Mutations in a minibinder against DNA primase

The target is DNA primase, the enzyme that makes the short RNA primers used in DNA replication. The sequence here may cover just one domain.

Target sequence: MLRPESWLPQAQALGLGRKHRCGHDCGPGQVLIVEHKAEGWSAYCFRCDDRGWKSKPLPTLGERLALRDAVREAEQVIENDPRPPQPCEFDITQWPLQARVWLYKAALTNEDIQHLGIYYHPPTKRVVLPVLDNGELIYWQARRIFGDAGPKYLNPVVSRGSVVPRFGSGPAIVLTEDILSAVRCGMAAEAWSLMGVKLCDPVLARLMADTRPVLVWLDPDKAGWNGAAAIERTLSLAGVPHAVINSAKDPKLLSRAEVARHIQEALSSVTRHHTAASNEAQEGVPSTAPHGE

Starting binder, 79 residues: MSTITYRPASNDELRSALADAFVAYRRTGSDEDDTFIAAMRRQGLVPVKDGKLYIDPDAELSADEALFLGRDDLQEVRV

Computed backbone of the complex, before any changes:
Amino acid sequence: MLRPESWLPQAQALGLGRKHRCGHDCGPGQVLIVEHKAEGWSAYCFRCDDRGWKSKPLPTLGERLALRDAVREAEQVIENDPRPPQPCEFDITQWPLQARVWLYKAALTNEDIQHLGIYYHPPTKRVVLPVLDNGELIYWQARRIFGDAGPKYLNPVVSRGSVVPRFGSGPAIVLTEDILSAVRCGMAAEAWSLMGVKLCDPVLARLMADTRPVLVWLDPDKAGWNGAAAIERTLSLAGVPHAVINSAKDPKLLSRAEVARHIQEALSSVTRHHTAASNEAQEGVPSTAPHGE
Amino acid sequence: MSTITYRPASNDELRSALADAFVAYRRTGSDEDDTFIAAMRRQGLVPVKDGKLYIDPDAELSADEALFLGRDDLQEVRV
């Protein structure tokens, strides 16, 4: 193991994350690499094939607060830029395990993560979900992985309803609250994230122009139930065939088989109801019948 | 004392083990990362130094027992 007096002063003179090549008293040349890491300082000599390490003490309260302030400053720069945060760490093997676990808890595979172009942003310790439409980046969302300081999500400023994250394809459109639930439902249908519980007018206009039935599947909580009821009334007034899906958990927290089953059942119900309402209209029944839509 | 040799999980193994971990995780009612990580380890998924997930045939071993068996690579998978 390298003697600390031969390398540690040079390592400690570096700024965080910096490396430096220097001499070692084993011989001529710049054969020593020293580095200032977050956890400590390291050294390696190419000639001796020998290493050194010195750990930092546990951070004080002041040091933790300074790190938190640096993360918040980086977050403010991101909030002012419509482009997704850089640098991008796409190699999942370089991510913290917790960043991967957040996506695995939504039943995403490594193949899903790569296909979606999801990446890690080391300066803010966030996982970034890019949103593409026909290959064009239209939105992104950066989720905090560690701690509870600052906002849970960062995203570009956009007009409400100007962006609709969409995934998958199919004979119906599933409306979800969050983007990951739309990703998960997109594996069995076409899914649109409302990024909330409200159906704004620009998105309603797109649904009306599409003519496919709409399956409303918000999170099973008070806000989601109230939002689903409001959306159901709006779709009924707009004449859009629809159903509400109720589940025990958020769509992203269900198995693939459970998601597919809920969608299939709701689509079958909408098809039967639409057929029944159409038959009543053809028989001269006034359009005051409340069923279907 | 025998030598434990981990190997990288294949895509099929990873998909299956993560699916089983997800089912076990859901049953706990927890949303904690450590609960999901524990479920991964019970399915034999071991994070190691190179960031890859490996298959551990002795999946009932604790993290401390795995380190005792001389796998210092396990010390670097905590993040």

The starting site centers on a helical stretch of the target that presents L97, R100, V101, Y104 and K105, with L253, L254 and E258 alongside. The binder covers it mainly with its first two helices. All structures and binding effects described here come from computer prediction, and none has been measured.

The first variant combines L14I, F22A and M40A. In binder helix 1, L14 grazes target N110, while F22 lies against K105, A107, L253 and L254. M40, in helix 2, rests on target Y104. Predicted binding is far weaker, and the model cannot place the variant reliably. Removing a ring that spans two segments of the target is a plausible cause, although the three mutations are not tested separately.

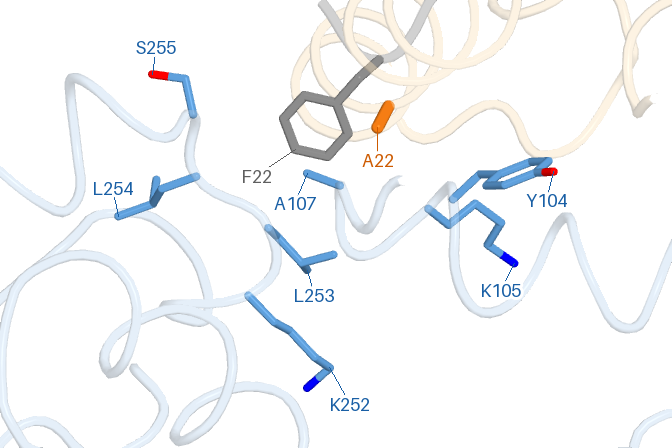
F22A overlaid on the starting pose near target K105, A107, L253 and L254, with the old side chain gray, the new one orange and target residues blue. These views use one predicted model apiece and draw its polar contacts as dashes; some don't hold up in repeat predictions, and the text doesn't count them.

F36Y adds a hydroxyl to a ring in binder helix 2 that contacts target V101, Y104 and K105. The variant ranks far lower, with no dependable binding mode. The ring probably fits closely among nonpolar atoms, where a hydroxyl would lack room or a hydrogen-bond partner.

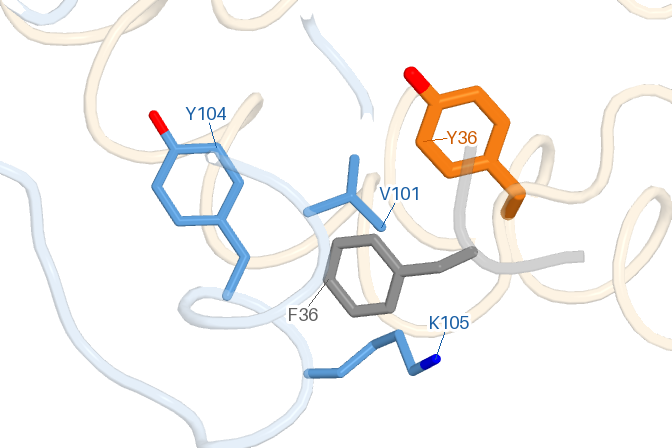
F36Y overlaid on the starting pose, with target V101, Y104 and K105.

D33S changes an aspartate in the same helix that touches target V101 and forms a salt bridge with K105. Predicted affinity decreases sharply, and the binder's position becomes uncertain. Serine is shorter and uncharged, so the loss of the ion pair is the likely reason.

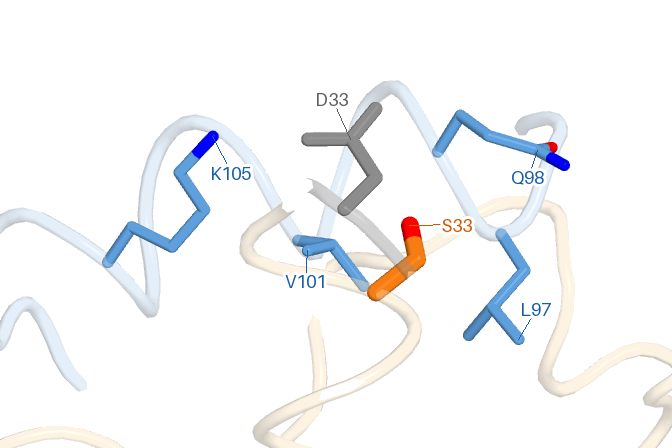
D33S overlaid on the starting pose, near target V101 and K105.

V77I lengthens a side chain in binder helix 4 that has no consistent contact with the target. By the model, this variant is much less likely to bind. I77 reaches target W53, but the binder shifts and its M40 leaves Y104. These contacts do not clearly account for so large a drop.

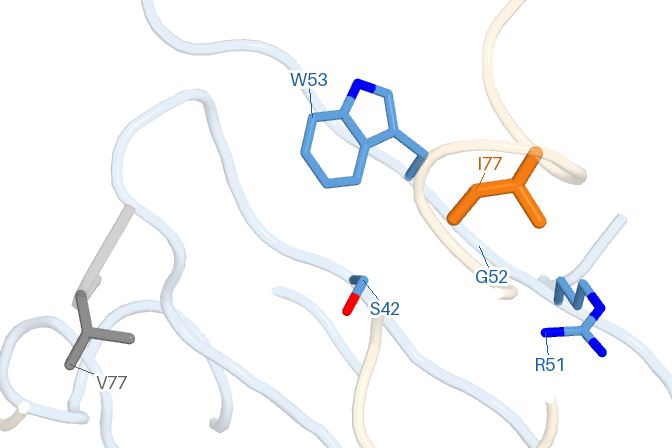
V77I near target R51 and W53, with the starting binder overlaid on the variant's pose.

G51W puts a large side chain into binder strand 2, where the glycine backbone hydrogen-bonds to target R100. The variant ranks far lower, and no convincing complex emerges. Glycine allows a close approach and unusual backbone angles, and tryptophan may take away either.

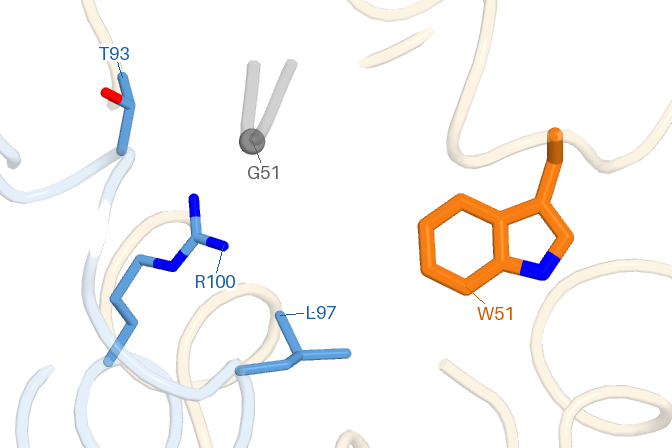
G51W overlaid on the starting pose, beside target T93, L97 and R100.

Y25Q, D31E and F36E all alter binder residues around target K105. Y25 leans on it from helix 1, the loop residue D31 hydrogen-bonds to it through the backbone, and F36 touches it along with V101 and Y104. Predicted binding is much weaker, with no reliable placement. Extra negative charge might seem to suit a lysine, but lysine also has a long hydrocarbon stem, and two rings covering it are gone. This fits the idea that position 36 dislikes polar groups, though the other mutations may contribute. The starting design is still the current lead.

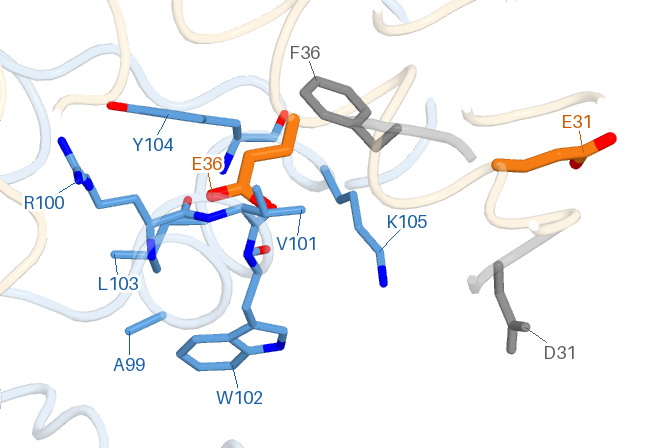
F36E and D31E overlaid on the starting pose, near target V101, Y104 and K105.

K49D reverses the charge of a binder loop residue that makes no lasting target contact. Predicted affinity increases, and this variant becomes the current lead. D49 settles against target G15 and L16, with a hydrogen bond between its backbone and that of L16. The binder shifts so that I4 and Y6 reach target K19 and R26 meets K249. The target is basic here, with R18, K19 and R21, so replacing lysine with aspartate may ease the approach. M40 again leaves Y104, which suggests that this contact is dispensable.

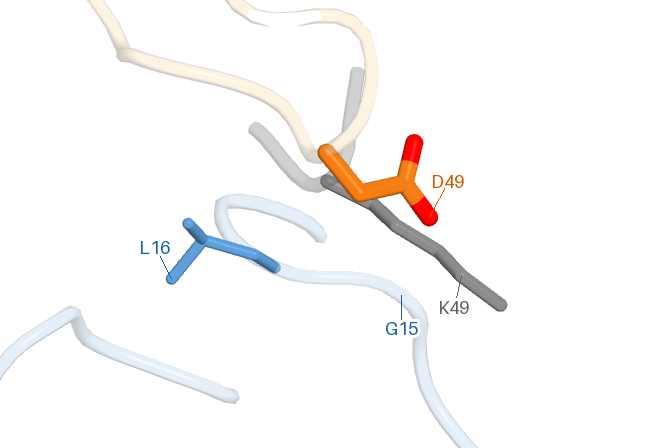
K49D beside target G15 and L16, with the starting binder overlaid on the variant's pose.

L18A, D50L and D72N are made together on the current lead. Binder L18, in helix 1, contacts target Y104, the loop residue D50 brushes T93, and D72, in helix 4, sits against W53. The variant ranks far lower and has no well-defined docking position. It gives up hydrophobic cover on Y104 and two negative charges, and any of these changes could be responsible.

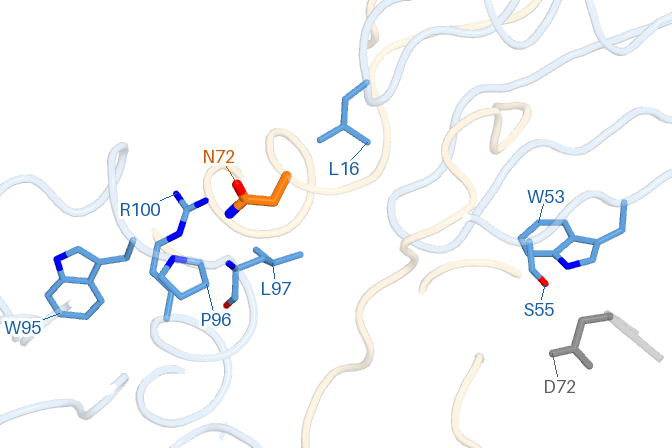
D72N overlaid on the current lead's pose, near target W53, L97 and R100.

R26V replaces an arginine in binder helix 1 that lies along target K249 and forms a salt bridge with E258. The model finds binding far less likely and cannot settle on an arrangement. Valine has neither the reach nor the charge to pair with E258, and its branched shape is less suited to a helix, either of which could explain the drop.

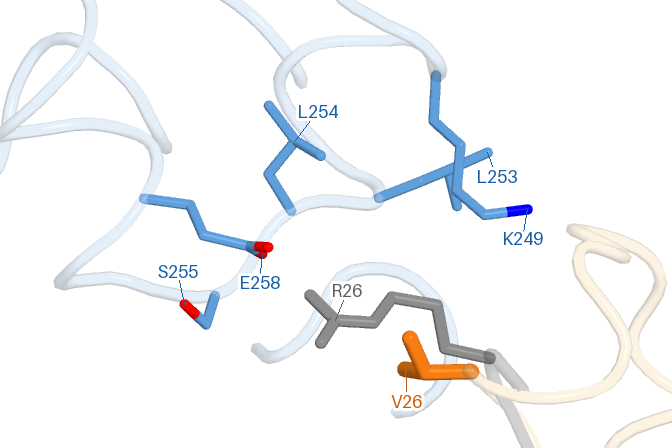
R26V overlaid on the current lead's pose, near target K249, L253 and E258.

V48G removes a side chain in binder strand 1 that only just reaches target L16. Predicted binding is stronger, and the mutation joins K49D in the current lead. G48 itself makes only light contact with L16 and R18. Elsewhere, binder Y6 gains a hydrogen bond to the K19 backbone and E65 meets F46, while R26 loses its packing against K249 and P47 leaves L97. The benefit is probably indirect, with a smaller, more flexible residue letting its neighbors settle.

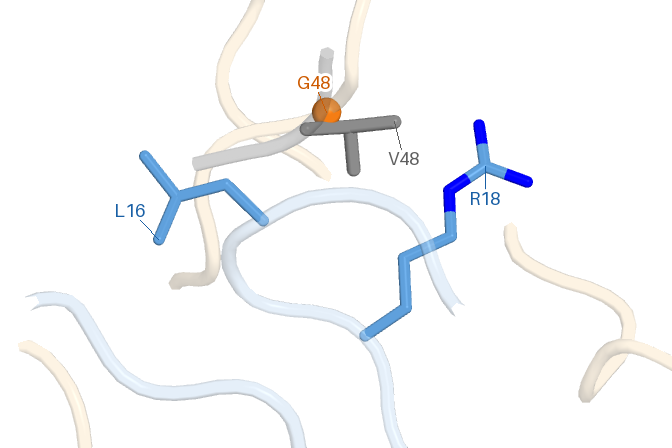
V48G with target L16 and R18.

L61V shortens a binder loop residue in marginal contact with target R21. The ranking is essentially unchanged, so the mutation is not kept. V61 has no regular target contact, and binder E65 comes away from F46. Neither contact appears to matter much.

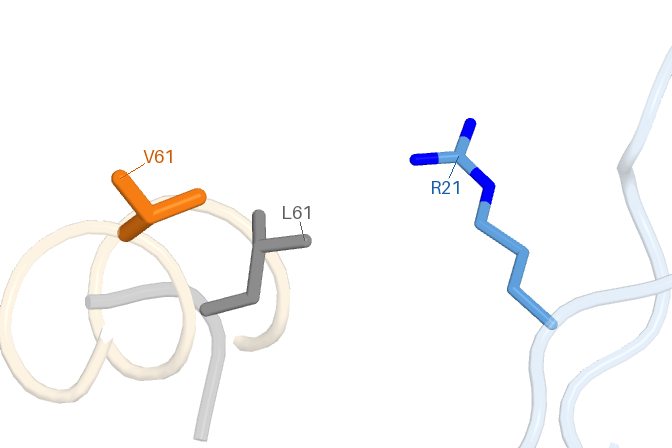
L61V beside target R21.

The next variant carries N11R, D34E and F68L. In the binder, N11 of helix 1 skims target E111, D34 of helix 2 has no persistent target contact, and F68 of helix 3 rests against R51. It ranks higher, and all three mutations pass into the current lead. R11 packs against E111 and forms a salt bridge with it, while E34 and L68 make no stable target contact. As the binder shifts, Y6 trades its hydrogen bond to the K19 backbone for one to R18. Binder D56 loses a salt bridge with K19, E65 leaves F46, and R41 comes near the like charge of K19. The new ion pair is an appealing explanation, but the gain can only be assigned to the three mutations together.

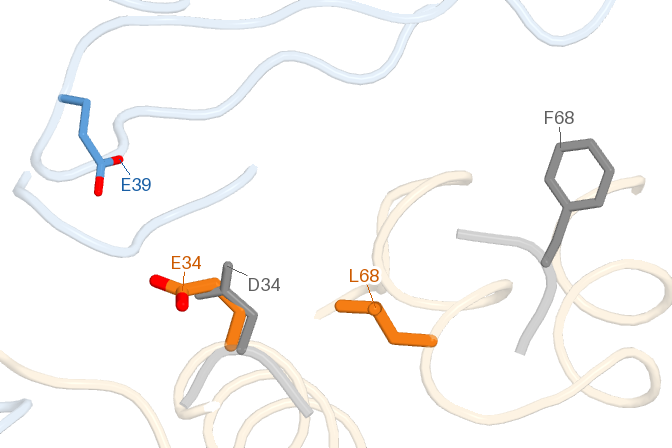
F68L and D34E with target E39, the earlier binder overlaid on the variant's pose.

Y25W enlarges the ring in binder helix 1 that lies against target K105. Predicted affinity decreases, and the current lead stays. W25 keeps the K105 contact and also reaches L253, so the contacts do not explain the decline. Touching more of the target does not guarantee a better fit.

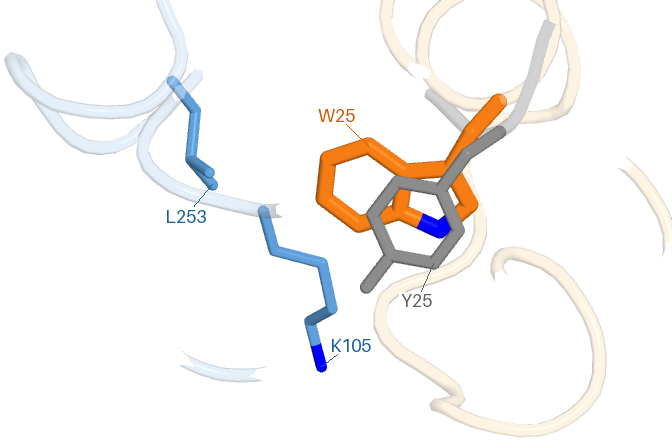
Y25W with target K105 and L253.

F22L, E60L and V77K change three separate parts of the binder. F22 contacts target K105, A107, L253 and L254. The loop residue E60 has a backbone hydrogen bond to K19 and a salt bridge with R21, and V77 lightly touches F46. Predicted binding is far weaker. L22 keeps K105 and A107 but no longer reaches the two leucines, and neither L60 nor K77 holds a target contact. The binder shifts, with I4 meeting target H20, R26 meeting L254, and Y6 losing its hydrogen bond to R18. Reduced packing at position 22 and the lost ion pair at 60 are both plausible causes.

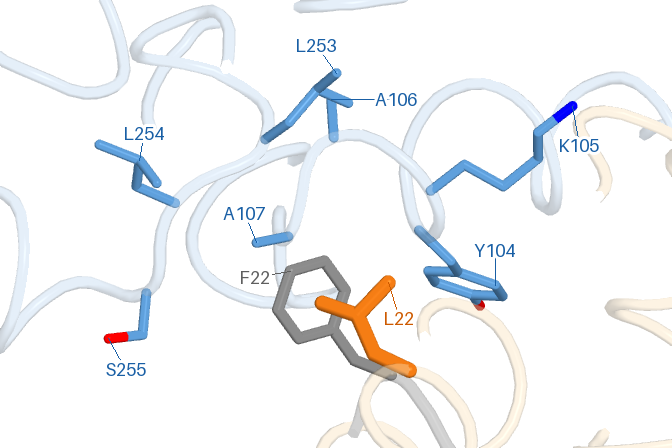
F22L near target K105, A107, L253 and L254.

The best design overall carries N11R, D34E, V48G, K49D and F68L. It ranks far higher than the start, and its interface is predicted with confidence.

Final binder: MSTITYRPASRDELRSALADAFVAYRRTGSDEDETFIAAMRRQGLVPGDDGKLYIDPDAELSADEALLLGRDDLQEVRV

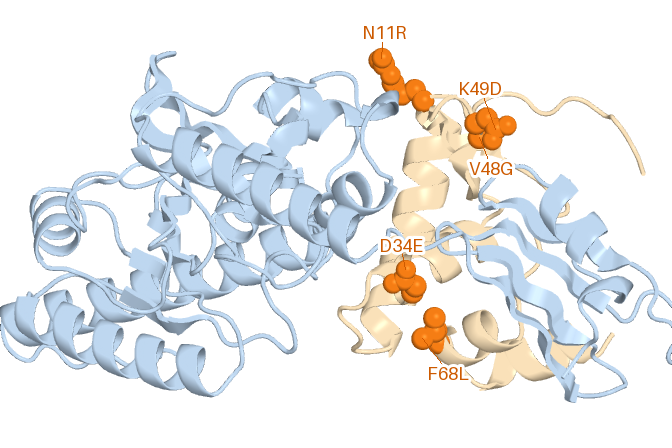
The final complex, with the target pale blue, the binder pale orange and the side chains that differ from the start shown as orange spheres.

The predictions favor a hydrophobic center on the target's helical stretch. Binder L18, F36 and L53 cover Y104, I37 covers L97 and V101, and F22 spans from K105 and A107 to L253 and L254. Single mutations support phenylalanine over tyrosine at 36 and tyrosine over tryptophan at 25. The evidence for L18 and F22 comes from combined mutations, and I37 and L53 are untested.

Around that center, the model prefers complementary charges: D33 for target K105, R26 for E258 and, less certainly, R11 and R15 for E111. At the basic patch from R18 to R21, the final binder pairs E60 with R21 and E65 with K19, and hydrogen-bonds to R18 through Y6. Aspartate at 49 and glycine at 48 are favored nearby, as is glycine at 51, whose backbone meets target R100. The predictions argue against polar groups at 36, bulk at 51, larger side chains at 25 or 77, and giving up the salt bridges at 26 and 33.